Designing a minibinder against ribosomal RNA large subunit methyltransferase H

The target is ribosomal RNA large subunit methyltransferase H from Desulfovibrionaceae, possibly just one domain of it. Its site spans helices and neighbouring loops, with aromatic, aliphatic and charged side chains.

Target sequence: MKPVRLLVVGAAKAPWFRDAAAHYLMALRRYLPAEEVVVRDGKASEAARRKTEEGKALLGKIGARDFLVVLDEGGTSLTSRALAGRLRTMVEDPGRSPSFVVGGAFGLSPEVLARADMTLALGPGTLPHELARVVLYEQLYRAAAINAGAPYHH

Starting binder, with 69 residues and three helices: MSNLEIIKKLAEKGKKYPEQAKLFVELYKFIIKLLANLDSSDLPEEEKEEDKKYYEEVIKIFDEALKEQ

A model of the two together, with the target as the first chain:
Amino acid sequence: MKPVRLLVVGAAKAPWFRDAAAHYLMALRRYLPAEEVVVRDGKASEAARRKTEEGKALLGKIGARDFLVVLDEGGTSLTSRALAGRLRTMVEDPGRSPSFVVGGAFGLSPEVLARADMTLALGPGTLPHELARVVLYEQLYRAAAINAGAPYHH
Amino acid sequence: MSNLEIIKKLAEKGKKYPEQAKLFVELYKFIIKLLANLDSSDLPEEEKEEDKKYYEEVIKIFDEALKEQ
């Protein structure tokens, strides 16, 4: 089956942040096939142009059959159980490939937002982009564990 | 490894790397805000209670890590 794709902008720079994201990605992979796809930060000095460069790179990785979830603070908030239900539906759909997108420092271009099939909020308010990857991977791991019927220890 | 054990290890690593302490604090603040917003949300009560218990335990792990420098 096609993996869940995790599309992110830029390499993780801080060792703690990088290790945390890698740890949760490994934990998620115990439940479902998942792969990380990293596109480079935009080079332009102007924020709008950087978002456009990054958006083009992201869209170049996204196929017509992708079910695209973008992270945005204005998106839908879900409980862990509700996210687990949505994730199960996505991975069980033979016609679609689930892809999650985390933007760079300046957010996502209008073109990426327009392509989105779903917009997800990880929580209330703005989360620094270098932490959004870690939080997303943790929430997907927890959702996958719920779907597998695994106990999630407090 | 349980989800809580993973979070605990992440909190310990944040403590070890002073230049990364800001990111550790930002994550802690985000989780506190998420928990507060959950209390006031319209979401299903049983699911909110499950998430509340989870995030309360995560906050305790962060509290311990911040106390131990």

All structures and outcomes here come from computation rather than measurement, so real binding may differ. Each design makes replacements in the current lead, initially the starting binder, and is compared with it.

Q: Binder G14, in helix 1, only grazes target W16. What is the predicted verdict on G14→V?

A: Beneficial, and it becomes the current lead. Valine makes no steady target contact, but binder Y17 now meets target W16 and binder L23 meets target P128. Replacing flexible glycine may steady this region.

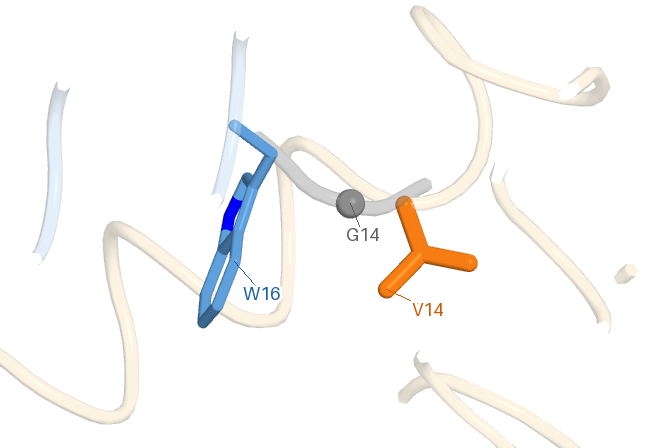
G14→V beside target W16, with the old side chain gray, the new one orange and the target blue. These views use one predicted model apiece and draw its polar contacts as dashes; only those that persist from model to model count as bonds in the text.

Q: Binder F24, in helix 2, rests against target W16. Should F24→Y be considered a predicted gain in binding?

A: No, it is a large predicted loss, with no reliable placement on the target. The added hydroxyl may be hard to accommodate in nonpolar surroundings.

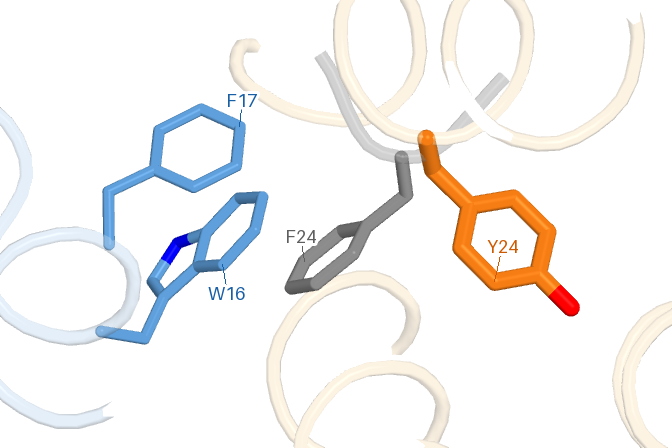
F24→Y with target W16 and F17.

Q: Binder N3, in helix 1, hydrogen-bonds to target Y24 and E138 and touches Y141. Binder F30, in helix 2, lies against target L122, G123 and L127. How does N3→P with F30→Q stack up against the current lead in predicted binding?

A: Ahead, and both are kept. The binder shifts, leaving P3 against target Y141 and Q30 against target P124. Proline often suits the start of a helix, but neither replacement can be credited alone.

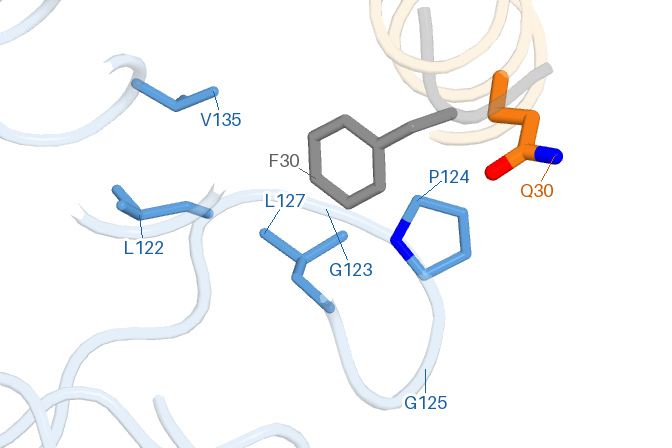
F30→Q with target L122, G123, P124 and L127.

Q: Binder D51, in helix 3, touches target T79, hydrogen-bonds to the side chain and backbone of S80, and forms a salt bridge with R142. Is D51→N likely to strengthen binding?

A: No, it is predicted to weaken it greatly, and no convincing complex emerges. Asparagine is similar in size but neutral, which suggests this network needs the negative charge.

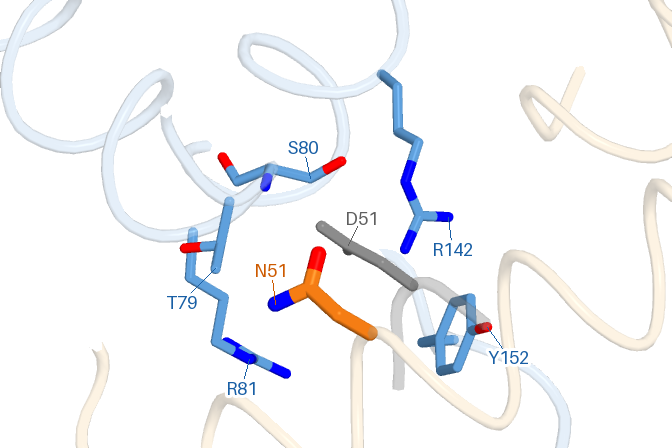
D51→N overlaid on the earlier pose, with target T79, S80 and R142.

Q: Binder Y17, in the loop after helix 1, leans on target P15 and W16. With Y17→N, is predicted binding increased, decreased or unchanged?

A: Sharply decreased. Asparagine finds no lasting contact, and binder L10 also loses target W16. A flat ring probably covers these two target rings better than a small amide can.

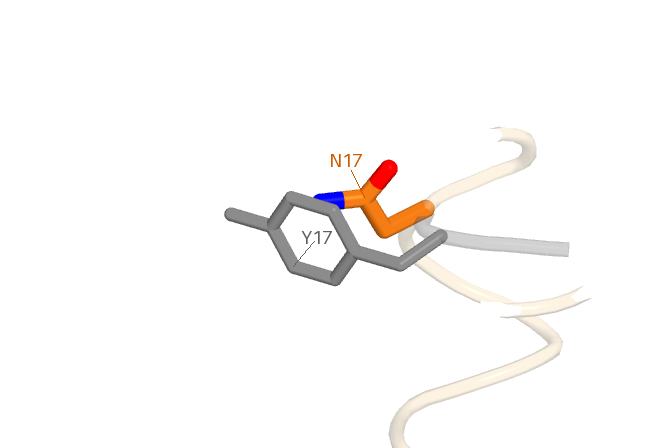
Y17→N, with the old binder overlaid on the new pose and no target residue near enough to draw.

Q: Binder Y28, in helix 2, hydrogen-bonds to target E138. What is the predicted verdict on Y28→E?

A: Strongly detrimental, with no dependable binding position. The replacement removes a hydrogen-bond donor and probably sets two negative charges against each other.

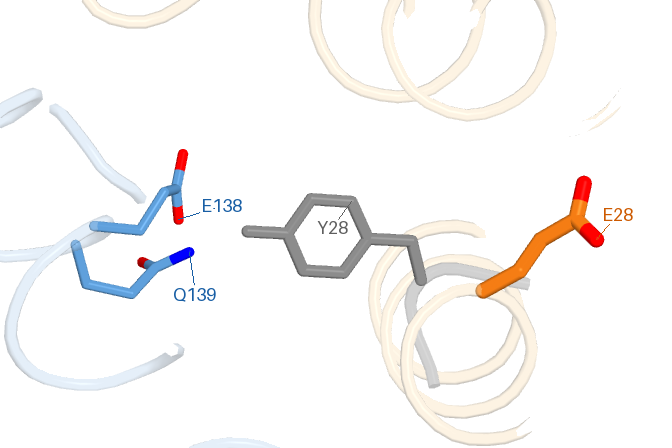
Y28→E overlaid on the earlier pose, with target E138 and Q139.

Q: Binder Q30 touches target P124, and binder Y55, in helix 3, hydrogen-bonds to target Q139. Should Q30→L with Y55→T count as a predicted gain in binding?

A: No, predicted binding falls steeply and the placement becomes uncertain. Leucine has no polar tip and threonine may be too short to reach target Q139, but their effects cannot be separated.

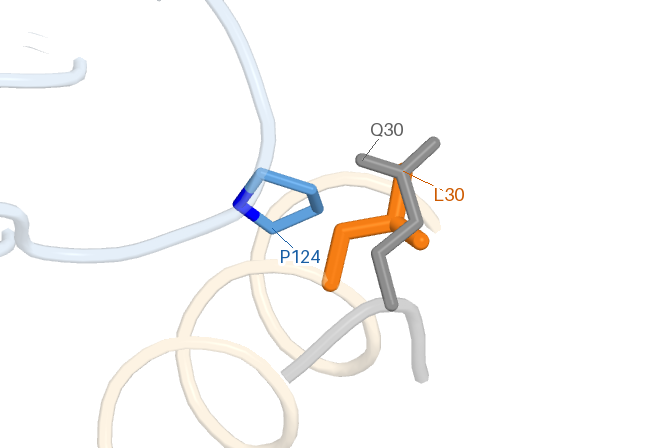
Q30→L overlaid on the earlier pose, with target P124.

Q: Binder Q30 touches target P124, and binder loop residue L43 touches target L78. Binder Y54, in helix 3, hydrogen-bonds to target E138 and lies against R142. How does combining Q30→F, L43→I and Y54→L compare with the current lead?

A: Far behind in predicted binding, without a credible complex. Earlier leads tolerate F30, so losing the tyrosine's ring and hydroxyl is a plausible cause, though it is not isolated.

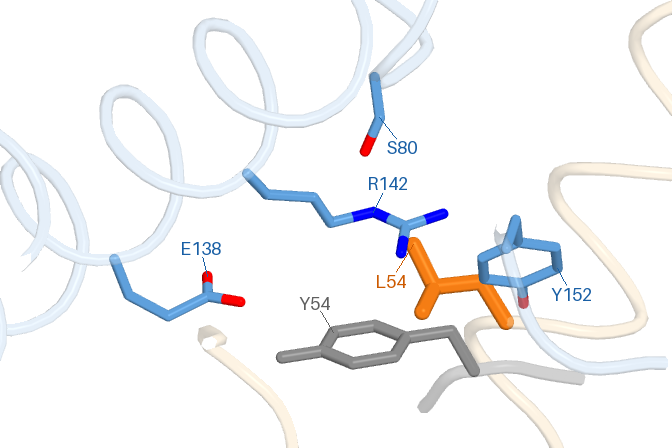
Y54→L overlaid on the earlier pose, with target E138 and R142.

Q: Binder Q20, in the loop before helix 2, touches target A14, W16 and F17 and hydrogen-bonds to the backbone of the last two. Is Q20→N likely to strengthen binding?

A: No, it is predicted to weaken it. Asparagine still touches target W16 and F17 but loses A14 and both hydrogen bonds, probably because it is one carbon shorter.

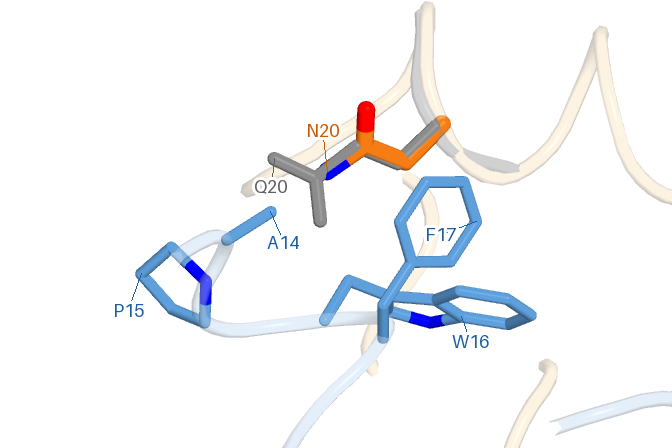
Q20→N with target A14, W16 and F17.

Q: Binder L23, in helix 2, contacts target F17, while binder Y54 meets target E138 and R142. Do L23→V and Y54→F together leave predicted binding increased, decreased or unchanged?

A: Greatly decreased, with no trustworthy placement. Valine has less reach, and phenylalanine lacks the hydroxyl that bonds to target E138. Either loss could be responsible.

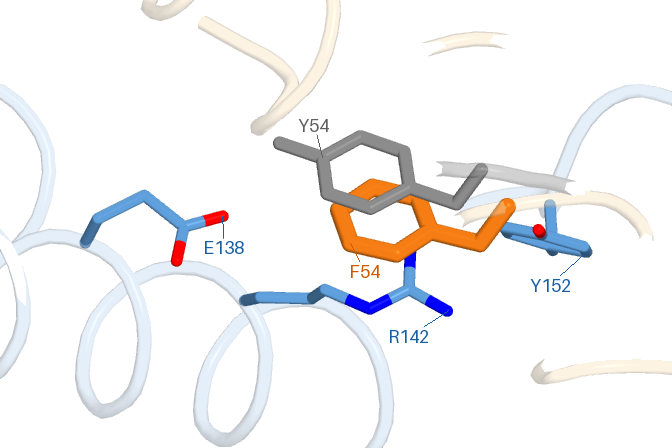
Y54→F overlaid on the earlier pose, with target E138 and R142.

Q: Binder I7, in helix 1, just brushes target Y24. What is the predicted verdict on I7→L?

A: Severely detrimental, leaving the binder without a clear position. So light a contact does not explain the result; the different branching might disturb the binder's own packing.

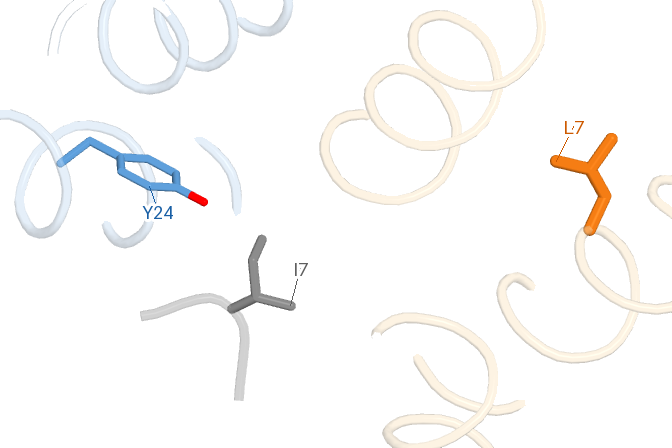
I7→L overlaid on the earlier pose, with target Y24.

Q: Binder K53, in helix 3, has no persistent target contact. Should K53→E be considered a predicted gain in binding?

A: No, it is predicted to be neutral, and K53 stays. Glutamate also makes no lasting contact, which probably explains why reversing the charge matters little.

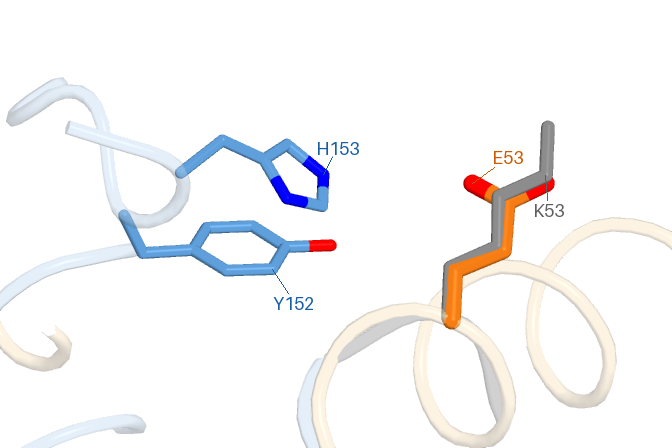
K53→E near target Y152 and H153.

Q: Binder I6, in helix 1, sits against target Y24 and Y141. How does I6→L stack up against the current lead in predicted binding?

A: Far behind, with no reliable complex. Leucine is just as large and similarly hydrophobic, so the fit against these rings seems to depend on shape.

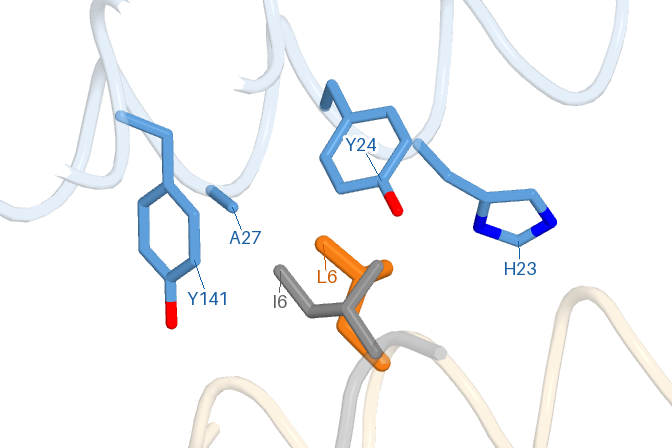
I6→L overlaid on the earlier pose, with target H23, Y24 and Y141.

Q: Binder Y17 covers target P15 and W16, while binder I31, in helix 2, skims target L122, G123 and P124. Is Y17→H with I31→Q likely to strengthen binding?

A: No, the prediction is about neutral, and neither is kept. Histidine preserves both contacts, consistent with a ring being useful here, and Q31 hydrogen-bonds to the backbone of target L122. Opposing effects could be cancelling.

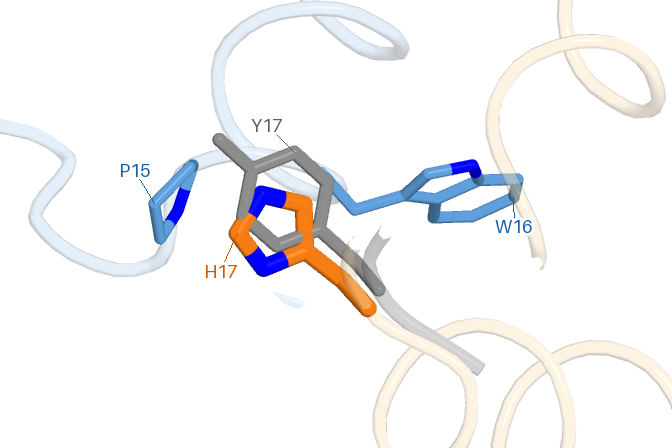
Y17→H with target P15 and W16.

Q: Binder M1, at the chain's start, hydrogen-bonds through its backbone to target Y141. Binder Q20 touches target A14 and bonds to the backbone of W16 and F17. Binder E47, in helix 3, bonds to target T79 and touches R81. With M1→E, Q20→E and E47→D, is predicted binding increased, decreased or unchanged?

A: Increased, and all three enter the current lead. E1 keeps its backbone bond and adds a hydrogen bond to target H23. E20 and D47 keep their neighbours but lose their hydrogen bonds. The new bond may help, though no replacement is tested alone.

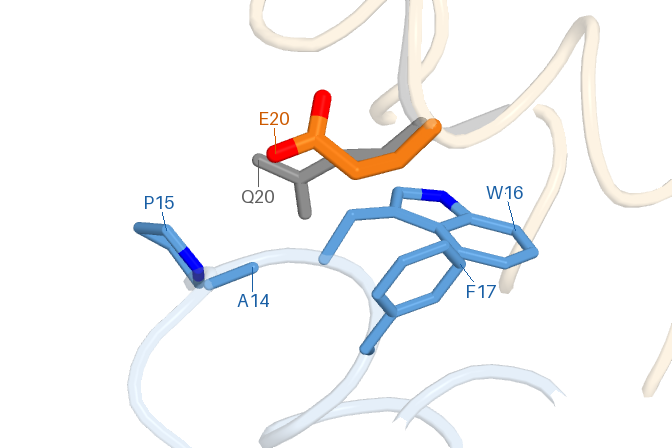
Q20→E with target A14, W16 and F17.

Q: Binder E50, in helix 3, forms a salt bridge with target R81. What is the predicted verdict on E50→D?

A: Beneficial, so it is carried forward. The shorter acid gives up the bridge and rests on target Y152. The binder shifts: its E20 bonds to the backbone of target W16, its L27 meets that same residue, and its F24 meets target F17. This reseating may outweigh the lost contacts.

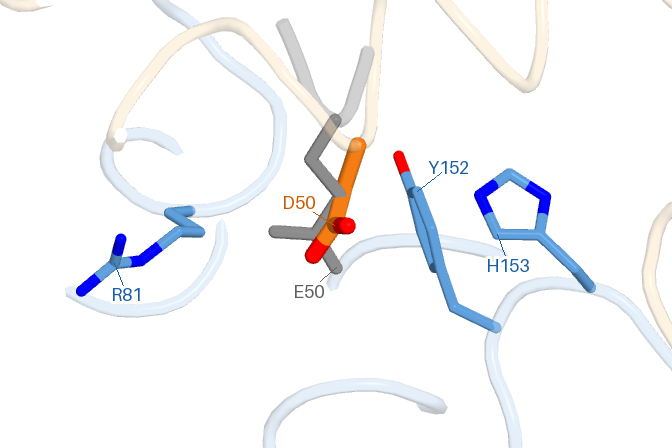
E50→D with target R81, Y152 and H153.

Q: Binder F24 now contacts target W16 and F17. Should F24→M be considered a predicted gain in binding?

A: No, predicted binding is about the same, and F24 stays. Methionine keeps target W16 and trades F17 for L131 and V134. Given the tyrosine result, nonpolar character seems to matter more here than a ring.

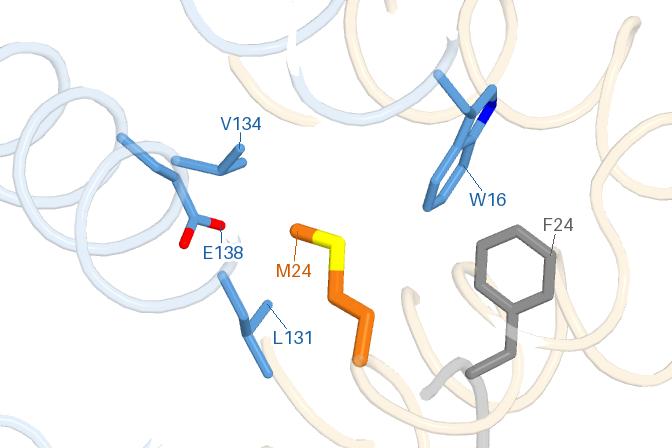
F24→M, with the old binder overlaid on the new pose, beside target W16, L131 and V134.

The best design carries M1→E, N3→P, G14→V, Q20→E, F30→Q, E47→D and E50→D. It is predicted to bind far better than the start, with a confidently modelled interface.

Final sequence: ESPLEIIKKLAEKVKKYPEEAKLFVELYKQIIKLLANLDSSDLPEEDKEDDKKYYEEVIKIFDEALKEQ

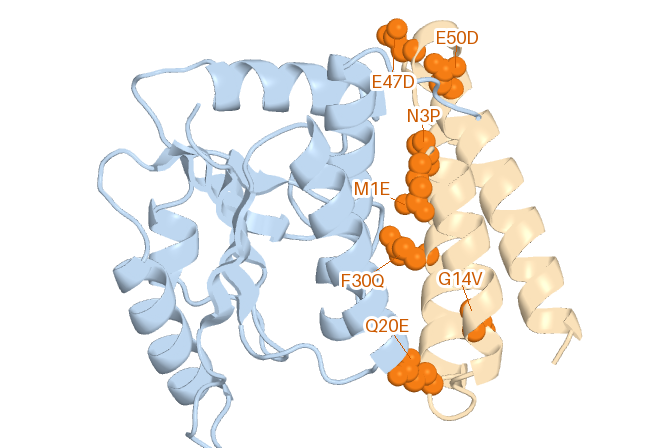
The final complex, with the target pale blue, the binder pale orange and the side chains changed from the start as orange spheres.

The predictions favor nonpolar cover for target W16 and F17, supplied by binder L10, V14, L23, F24 and L27. They also favor a ring at binder position 17, phenylalanine or methionine at 24, and the reach of glutamine or glutamate at 20. Near target Y24 and Y141, they prefer isoleucine at binder positions 6 and 7.

On the polar side, they favor aspartate at binder position 51 for target S80 and R142, and aspartate over glutamate at 50. Tyrosine is preferred to glutamate at binder position 28, and binder Y54 and Y55 look worth keeping, although both are changed only in combinations.

The modelled results argue against asparagine at binder positions 17, 20 or 51, tyrosine at 24, leucine at 6 or 7, and an acid facing target E138.